The target is a YdhG-like domain-containing protein from Actinomycetes.

Target sequence: MVAPESIDAYIAACADPEVAKRLQRIRETIAAEVPDPEEKIRYGMPAIMLGGRYALHFAAWKKHIGLYPVPTLPAVLEPEVAPFRREKDSVVFPHREPIPYELIGRIAAGVVAQRRAAGN

Starting nanobody sequence: QVQLQESGGGLVQPGGSLRLSCAASGFTFNDFIDSWVRQAPGEGREWVSTISNLDGSTYYADSVKGRFTIARDNVKNTLYLLMDSLKSDDTAVYYCARVVISGDPRKYWGQGTQVTVSS

Folding the sequences together gives this model.
């Protein structure tokens, strides 16, 4: 598979227009929480760089959109995220369910804060 | 300790077939994407095929469509590349690669196996 070279290209290649809309909104939601965001494709997936070498990746698969990595978040937020967690630090949102964009924004802010505290 | 090991390369006549294997060991998470990538002498690496363990989707480079088949046996933890109708242009070192997307994504490479197609 020739990987798309940009997030725009990745979204344009998406066959399902509803999934494309969700990806665009997730992209905007994450970017709004990141100081000076830089967009890339990493490992074949859209990525928003968090400063330094760390990124928050998101991608559409056959049955869900995934968000990677989402490390353990503060105790006040974690119970809301837990239903979406999968193996290790993966968070997934099934296509058949509404996307919790406000929660995604809080996840992104939490990850940014953790990466900043760890020295970026 | 994670490891990917390719095998099954060799010398084959044009029009022949080979099956490459890539044995995976030490991986603990199931959210990964496996690929075959090849490198001919004096050339850069060329993507060949990908299979997603997330949903079973498969993808092929135009140069190999209809001739190569990617498959995965999760009981044996082994990735395969079935190559039919081989041509001299297919001569390369073939590498398997795994992107583990559980947690912070990381890419792992095998050591490669040589495929030589010569008349």
């Amino acid at each position: 598979m020739v990987a798309p070279e940009s997030i725009d290209a990745y979204i344009a290649a998406c066959a399902d227009p509803e999934v494309a809309k969700r990806l665009q909104r997730i992209r905007e939601t994450i970017a709004a929480e990141v100081p000076d965001p830089e967009e890339k494709i990493r490992y074949g997936m859209p990525a928003i760089m968090l400063g330094g070498r760390y990124a928050l990746h998101f991608a559409a698969w056959k049955k869900h959109i995934g968000l990677y990595p989402v490390p353990t978040l503060p105790a006040v937020l974690e119970p809301e995220v837990a239903p979406f967690r999968r193996e290790k630090d993966s968070v997934v949102f099934p296509h058949r369910e509404p996307i919790p964009y406000e929660l995604i924004g809080r996840i992104a802010a939490g990850v940014v804060a953790q990466r900043r505290a760890a020295g970026n | 300790q994670v490891q990917l090991q390719e095998s099954g390369g060799g010398l084959v006549q044009p029009g022949g077939s080979l099956r490459l294997s890539c044995a995976a060991s030490g991986f603990t998470f199931n959210d990964f994407i496996d690929s075959w990538v090849r490198q001919a002498p004096g050339e850069g690496r060329e993507w060949v095929s990908t299979i997603s363990n997330l949903d079973g989707s498969t993808y092929y480079a135009d140069s190999v469509k209809g001739r190569f088949t990617i498959a995965r046996d999760n009981v044996k933890n082994t990735l395969y590349l079935l190559m039919d109708s081989l041509k001299s242009d297919d001569t390369a070192v073939y590498y398997c690669a795994r992107v583990v997307i559980s947690g912070d994504p990381r890419k792992y490479w095998g050591q490669g196996t040589q495929v030589t197609v010569s008349s």

All structures here, and every gain or loss in binding, are computed rather than measured.

## Mutant 1

The nanobody with threonine in place of Phe29 and tryptophan in place of Gly103 is set against the starting sequence, and its predicted binding is inferior. Phe29 originally rests against target Glu87 and Lys88, while Gly103 grazes the surface around target Pro69 and Asp89. The mutant cannot be placed reliably, so its contacts are unknown.

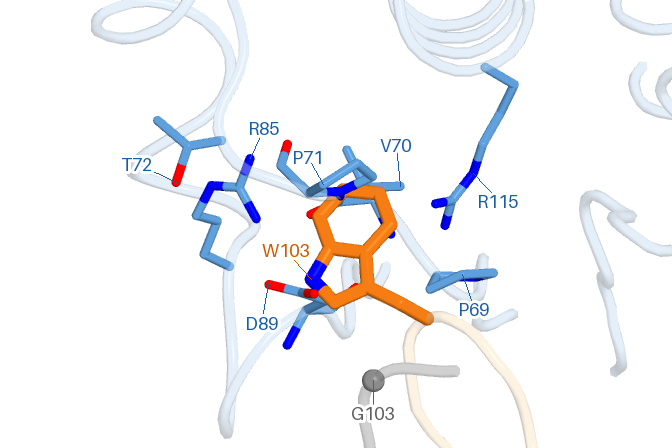
Tryptophan in place of Gly103, overlaid on the parent's pose near target Pro69 and Asp89, with the old residue gray, the new orange and the target's blue. Throughout, dashed lines are the polar contacts of just the one model drawn; a bond that most other predictions lack is treated as absent in the text.

## Mutant 2

Given tyrosine in place of Phe29 and arginine in place of Ser102, predicted binding drops sharply. Both original residues touch target Glu87, Ser102 through a hydrogen bond. Arginine might seem suited to an acidic neighbor, but no dependable structure emerges to show such a pairing.

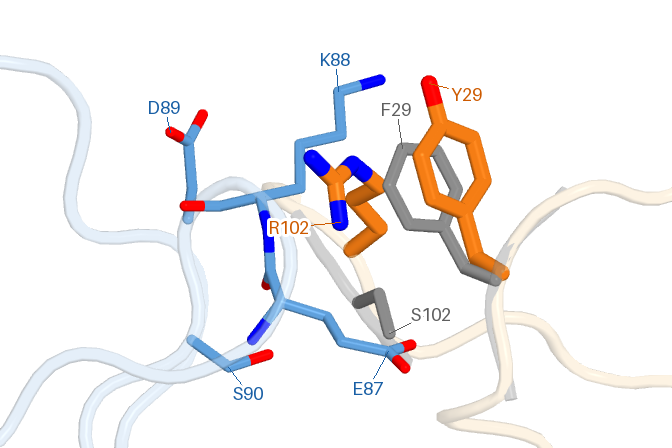
Arginine at 102 and tyrosine at 29, overlaid on the parent's pose near target Glu87 and Lys88.

## Mutant 3

According to the prediction, the mutant with tyrosine in place of Asp55 and lysine in place of Ser102 binds worse than the parent sequence. Its placement is uncertain, but it may lose the hydrogen bonds from Asp55 to the target's Lys62 backbone and from Ser102 to target Glu87.

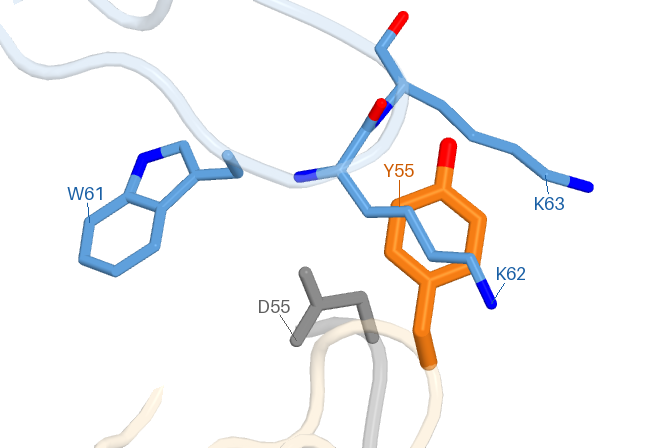
Tyrosine in place of Asp55, overlaid on the parent's pose near target Lys62.

## Mutant 4

With tryptophan in place of Ile33 and leucine in place of Gly103, modelled binding is far inferior to the parent's. Ile33 normally lies against target Trp61. No trustworthy complex forms, and crowding at either position is plausible.

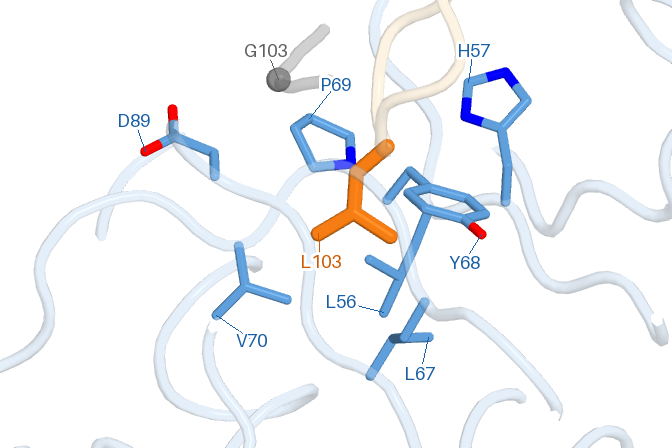
Leucine in place of Gly103, overlaid on the parent's pose near target Tyr68 and Pro69.

## Mutant 5

Expected binding, given histidine in place of Ile33 and methionine in place of Gly103, falls steeply. The more polar histidine may be a poorer partner for target Trp61, although the new contacts cannot be established.

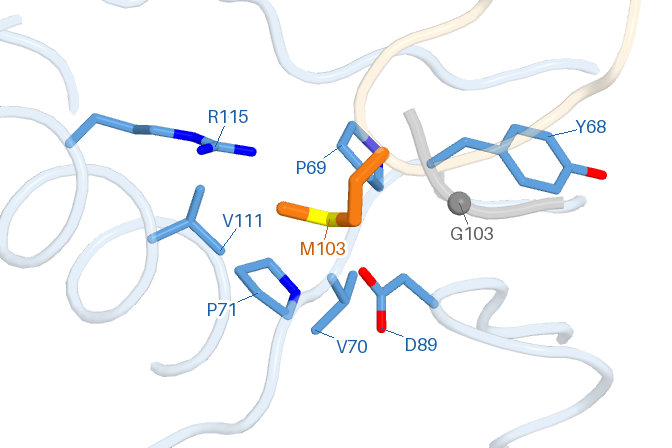
Methionine in place of Gly103, overlaid on the parent's pose near target Pro69.

## Mutant 6

The mutant with leucine in place of Ile33, lysine in place of Gly103 and leucine in place of Lys107 is predicted to bind much worse. The parent's Lys107 leans on target Tyr43. Again the placement is unclear, and the recurring loss of Gly103 is a suspect, though it is never changed alone.

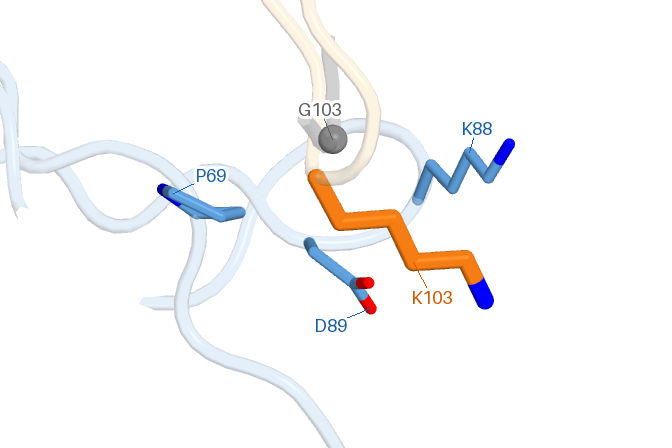
Lysine in place of Gly103, overlaid on the parent's pose near target Asp89.

## Mutant 7

Set against the parent sequence, leucine in place of Asp55 with tyrosine in place of Gly103 gives greatly inferior computed binding. There is no reliable structure, but leucine's side chain cannot reproduce the hydrogen bond to the target's Lys62 backbone.

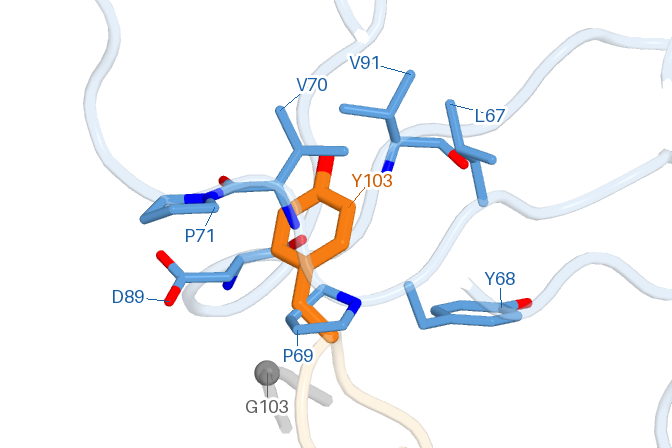
Tyrosine in place of Gly103, overlaid on the parent's pose near target Tyr68 and Pro69.

## Mutant 8

Given valine in place of Ser52 and leucine in place of Ile101, predicted binding rises. Valine sits against target Trp61, which serine only brushed, and its nonpolar surface probably suits the ring. Leu101 gives up that tryptophan but keeps target Met45 and Tyr68. Elsewhere, binder Asp55 gains a hydrogen bond to target His64, and binder Asp31 escapes the like charge of target Glu87. This mutant becomes the parent sequence.

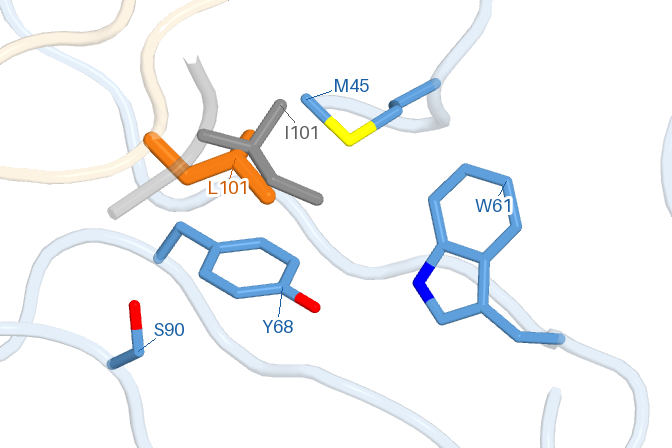
Leucine in place of Ile101, with target Met45, Trp61 and Tyr68.

## Mutant 9

The mutant with asparagine in place of Val52, alanine in place of Thr58 and isoleucine in place of Pro105 is predicted to bind better. Position 52 still meets target Trp61, and position 58 keeps its backbone hydrogen bond to target Lys62. Ile105 loses a backbone hydrogen bond to target Tyr43 but extends its packing from target Tyr43 and His57 to Tyr68 and Pro69. That may help, as may a new hydrogen bond from binder Ser102 to target Asp89. All three replacements carry forward.

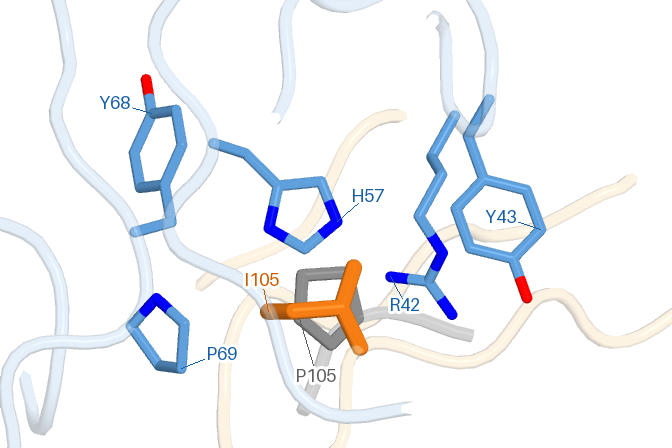
Isoleucine in place of Pro105, with target Tyr43, His57, Tyr68 and Pro69.

## Mutant 10

With serine in place of Asn30, tyrosine in place of Phe32 and proline in place of Lys107, modelled binding is inferior to the parent's. Position 32 makes no lasting contact either way, and proline still touches target Tyr43. Ser30 scarcely reaches target Glu87, where asparagine packed, which may contribute.

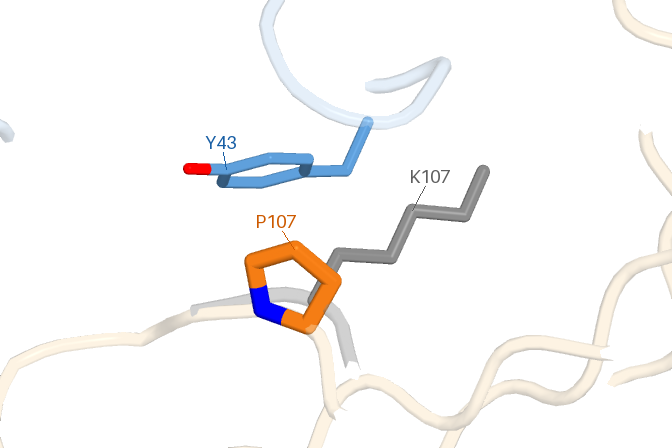
Proline in place of Lys107, beside target Tyr43.

## Mutant 11

Computed binding, given histidine in place of Asp55 and lysine in place of Arg106, drops sharply. No clear binding orientation emerges. The hydrogen bond from Asp55 to target His64 may be lost, while lysine preserves the positive charge that sat near target Arg53.

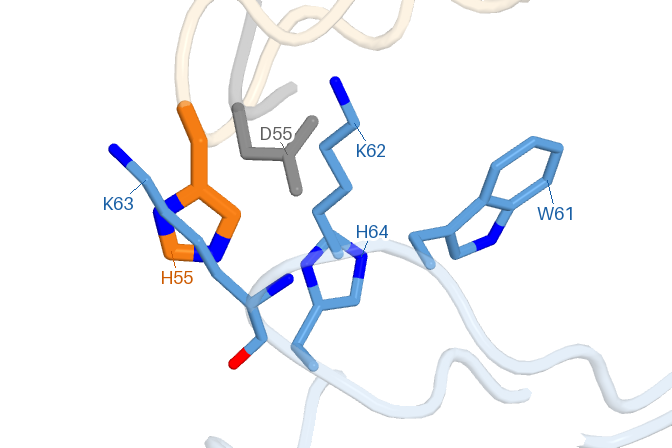
Histidine in place of Asp55, overlaid on the parent's pose near target His64.

## Mutant 12

With threonine in place of Tyr59, glycine in place of Val99 and serine in place of Ile105, the nanobody is predicted to bind far worse. In the parent, Tyr59 covers target Trp61 and Lys62, and the other two meet target Tyr43. Shrinking all three probably strips away packing, though the resulting structure is uncertain.

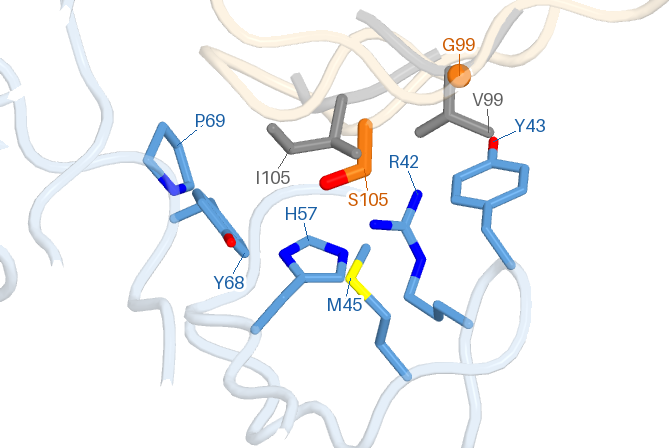
Serine at 105 and glycine at 99, overlaid on the parent's pose near target Tyr43 and His57.

## Mutant 13

Compared with the parent sequence, serine in place of both Phe29 and Asn52 gives inferior predicted binding. Position 29 lets go of target Lys88, and position 52 of target Trp61. Both valine and asparagine reach that ring, suggesting that serine's problem at 52 is size more than polarity.

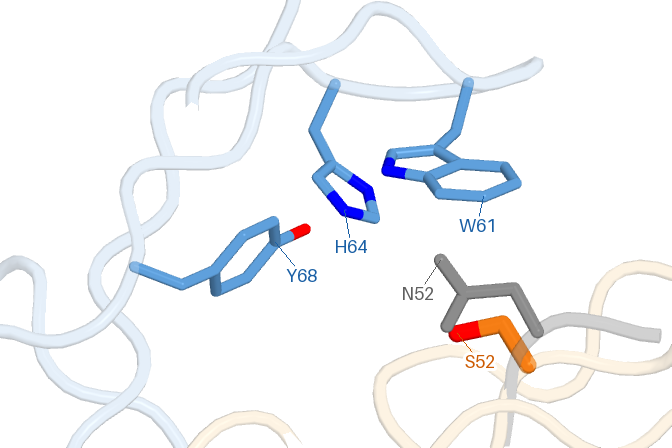
Serine in place of Asn52, with target Trp61, His64 and Tyr68.

## Mutant 14

Given glutamate in place of Tyr59 and tryptophan in place of Gly103, expected binding falls. Glu59 keeps target Trp61 but loses the packing and hydrogen bond at target Lys62. Trp103 finds room against target Pro71, Val111, Gln114 and Arg115, yet binder Ser102 leaves target Asp89 and binder Ile105 leaves target Pro69. The new contacts apparently do not repay these losses.

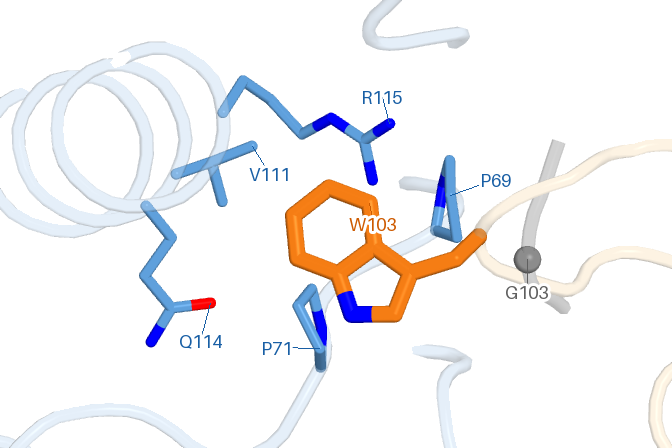
Tryptophan in place of Gly103, with target Pro71, Val111, Gln114 and Arg115.

## Mutant 15

According to the prediction, the mutant with valine in place of both Asn52 and Ile105 binds better. Val52 stays on target Trp61, while Val105 releases target Tyr68 and keeps its other partners. Binder Asp31 gains packing against target Lys88, and binder Ser102 loses its hydrogen bond to target Asp89. These contacts do not clearly explain the gain. Both valines join the parent sequence.

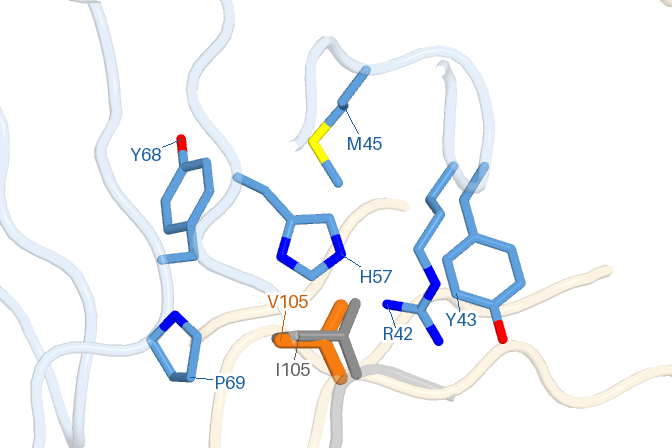
Valine in place of Ile105, with target Tyr43, His57, Tyr68 and Pro69.

## Mutant 16

With leucine in place of Asp31 and isoleucine in place of Val105, computed binding is far inferior to the parent's. Asp31 hydrogen-bonds to the target backbone at Lys88, Asp89 and Ser90, and to that serine's side chain. Leucine offers only packing, against target Tyr68, Glu87 and Ser90. Since an earlier parent accommodates Ile105, the lost network is the likelier cause.

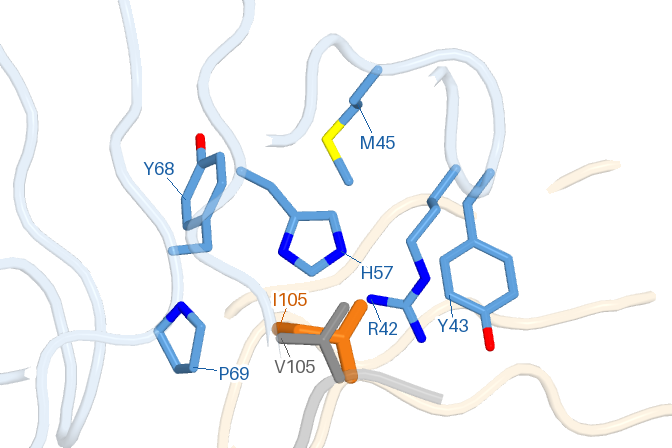
Isoleucine in place of Val105, with target Tyr43, His57 and Pro69.

## Mutant 17

Predicted binding, given proline in place of Ser102 and histidine in place of Arg106, drops steeply. Histidine removes the like charge near target Arg53, but proline only skims target Asp89, where serine packed. Binder Asp31 also loses hydrogen bonds to the backbone of target Asp89 and Ser90, suggesting that the disturbance spreads between loops.

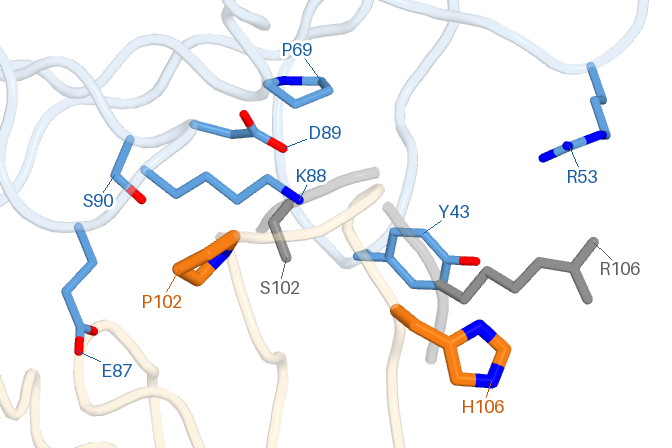
Proline at 102 and histidine at 106, with target Tyr43, Arg53 and Asp89.

## What the target wants

Mutant 15 is the best overall and is predicted to bind far better than the start, from which it differs by Val52, Ala58, Leu101 and Val105.

Final sequence: QVQLQESGGGLVQPGGSLRLSCAASGFTFNDFIDSWVRQAPGEGREWVSTIVNLDGSAYYADSVKGRFTIARDNVKNTLYLLMDSLKSDDTAVYYCARVVLSGDVRKYWGQGTQVTVSS

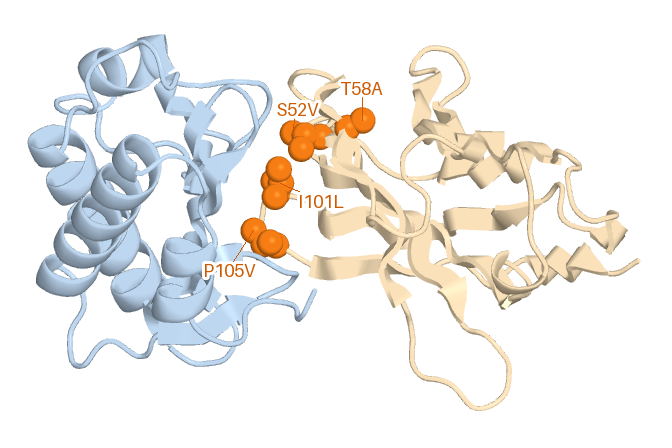
The final complex, with the target pale blue, the binder pale orange and side chains that differ from the start as orange spheres.

Because replacements come in groups, individual preferences are inferences. The predictions favor nonpolar packing around the target's aromatic residues: binder Ile33, Val52 and Tyr59 on target Trp61, binder Leu101 on target Met45 and Tyr68, and binder Val99 and Val105 on target Tyr43. They also favor keeping binder Phe29 against target Lys88.

Elsewhere they favor short polar side chains: binder Asp31 bonding to the target's Lys88–Ser90 loop, binder Asp55 bonding to target His64, and binder Ser102 resting on target Asp89. Within the binder, they argue against replacing either aspartate, enlarging Gly103, putting proline or a long basic residue at 102, or trading the packing residues for small polar ones.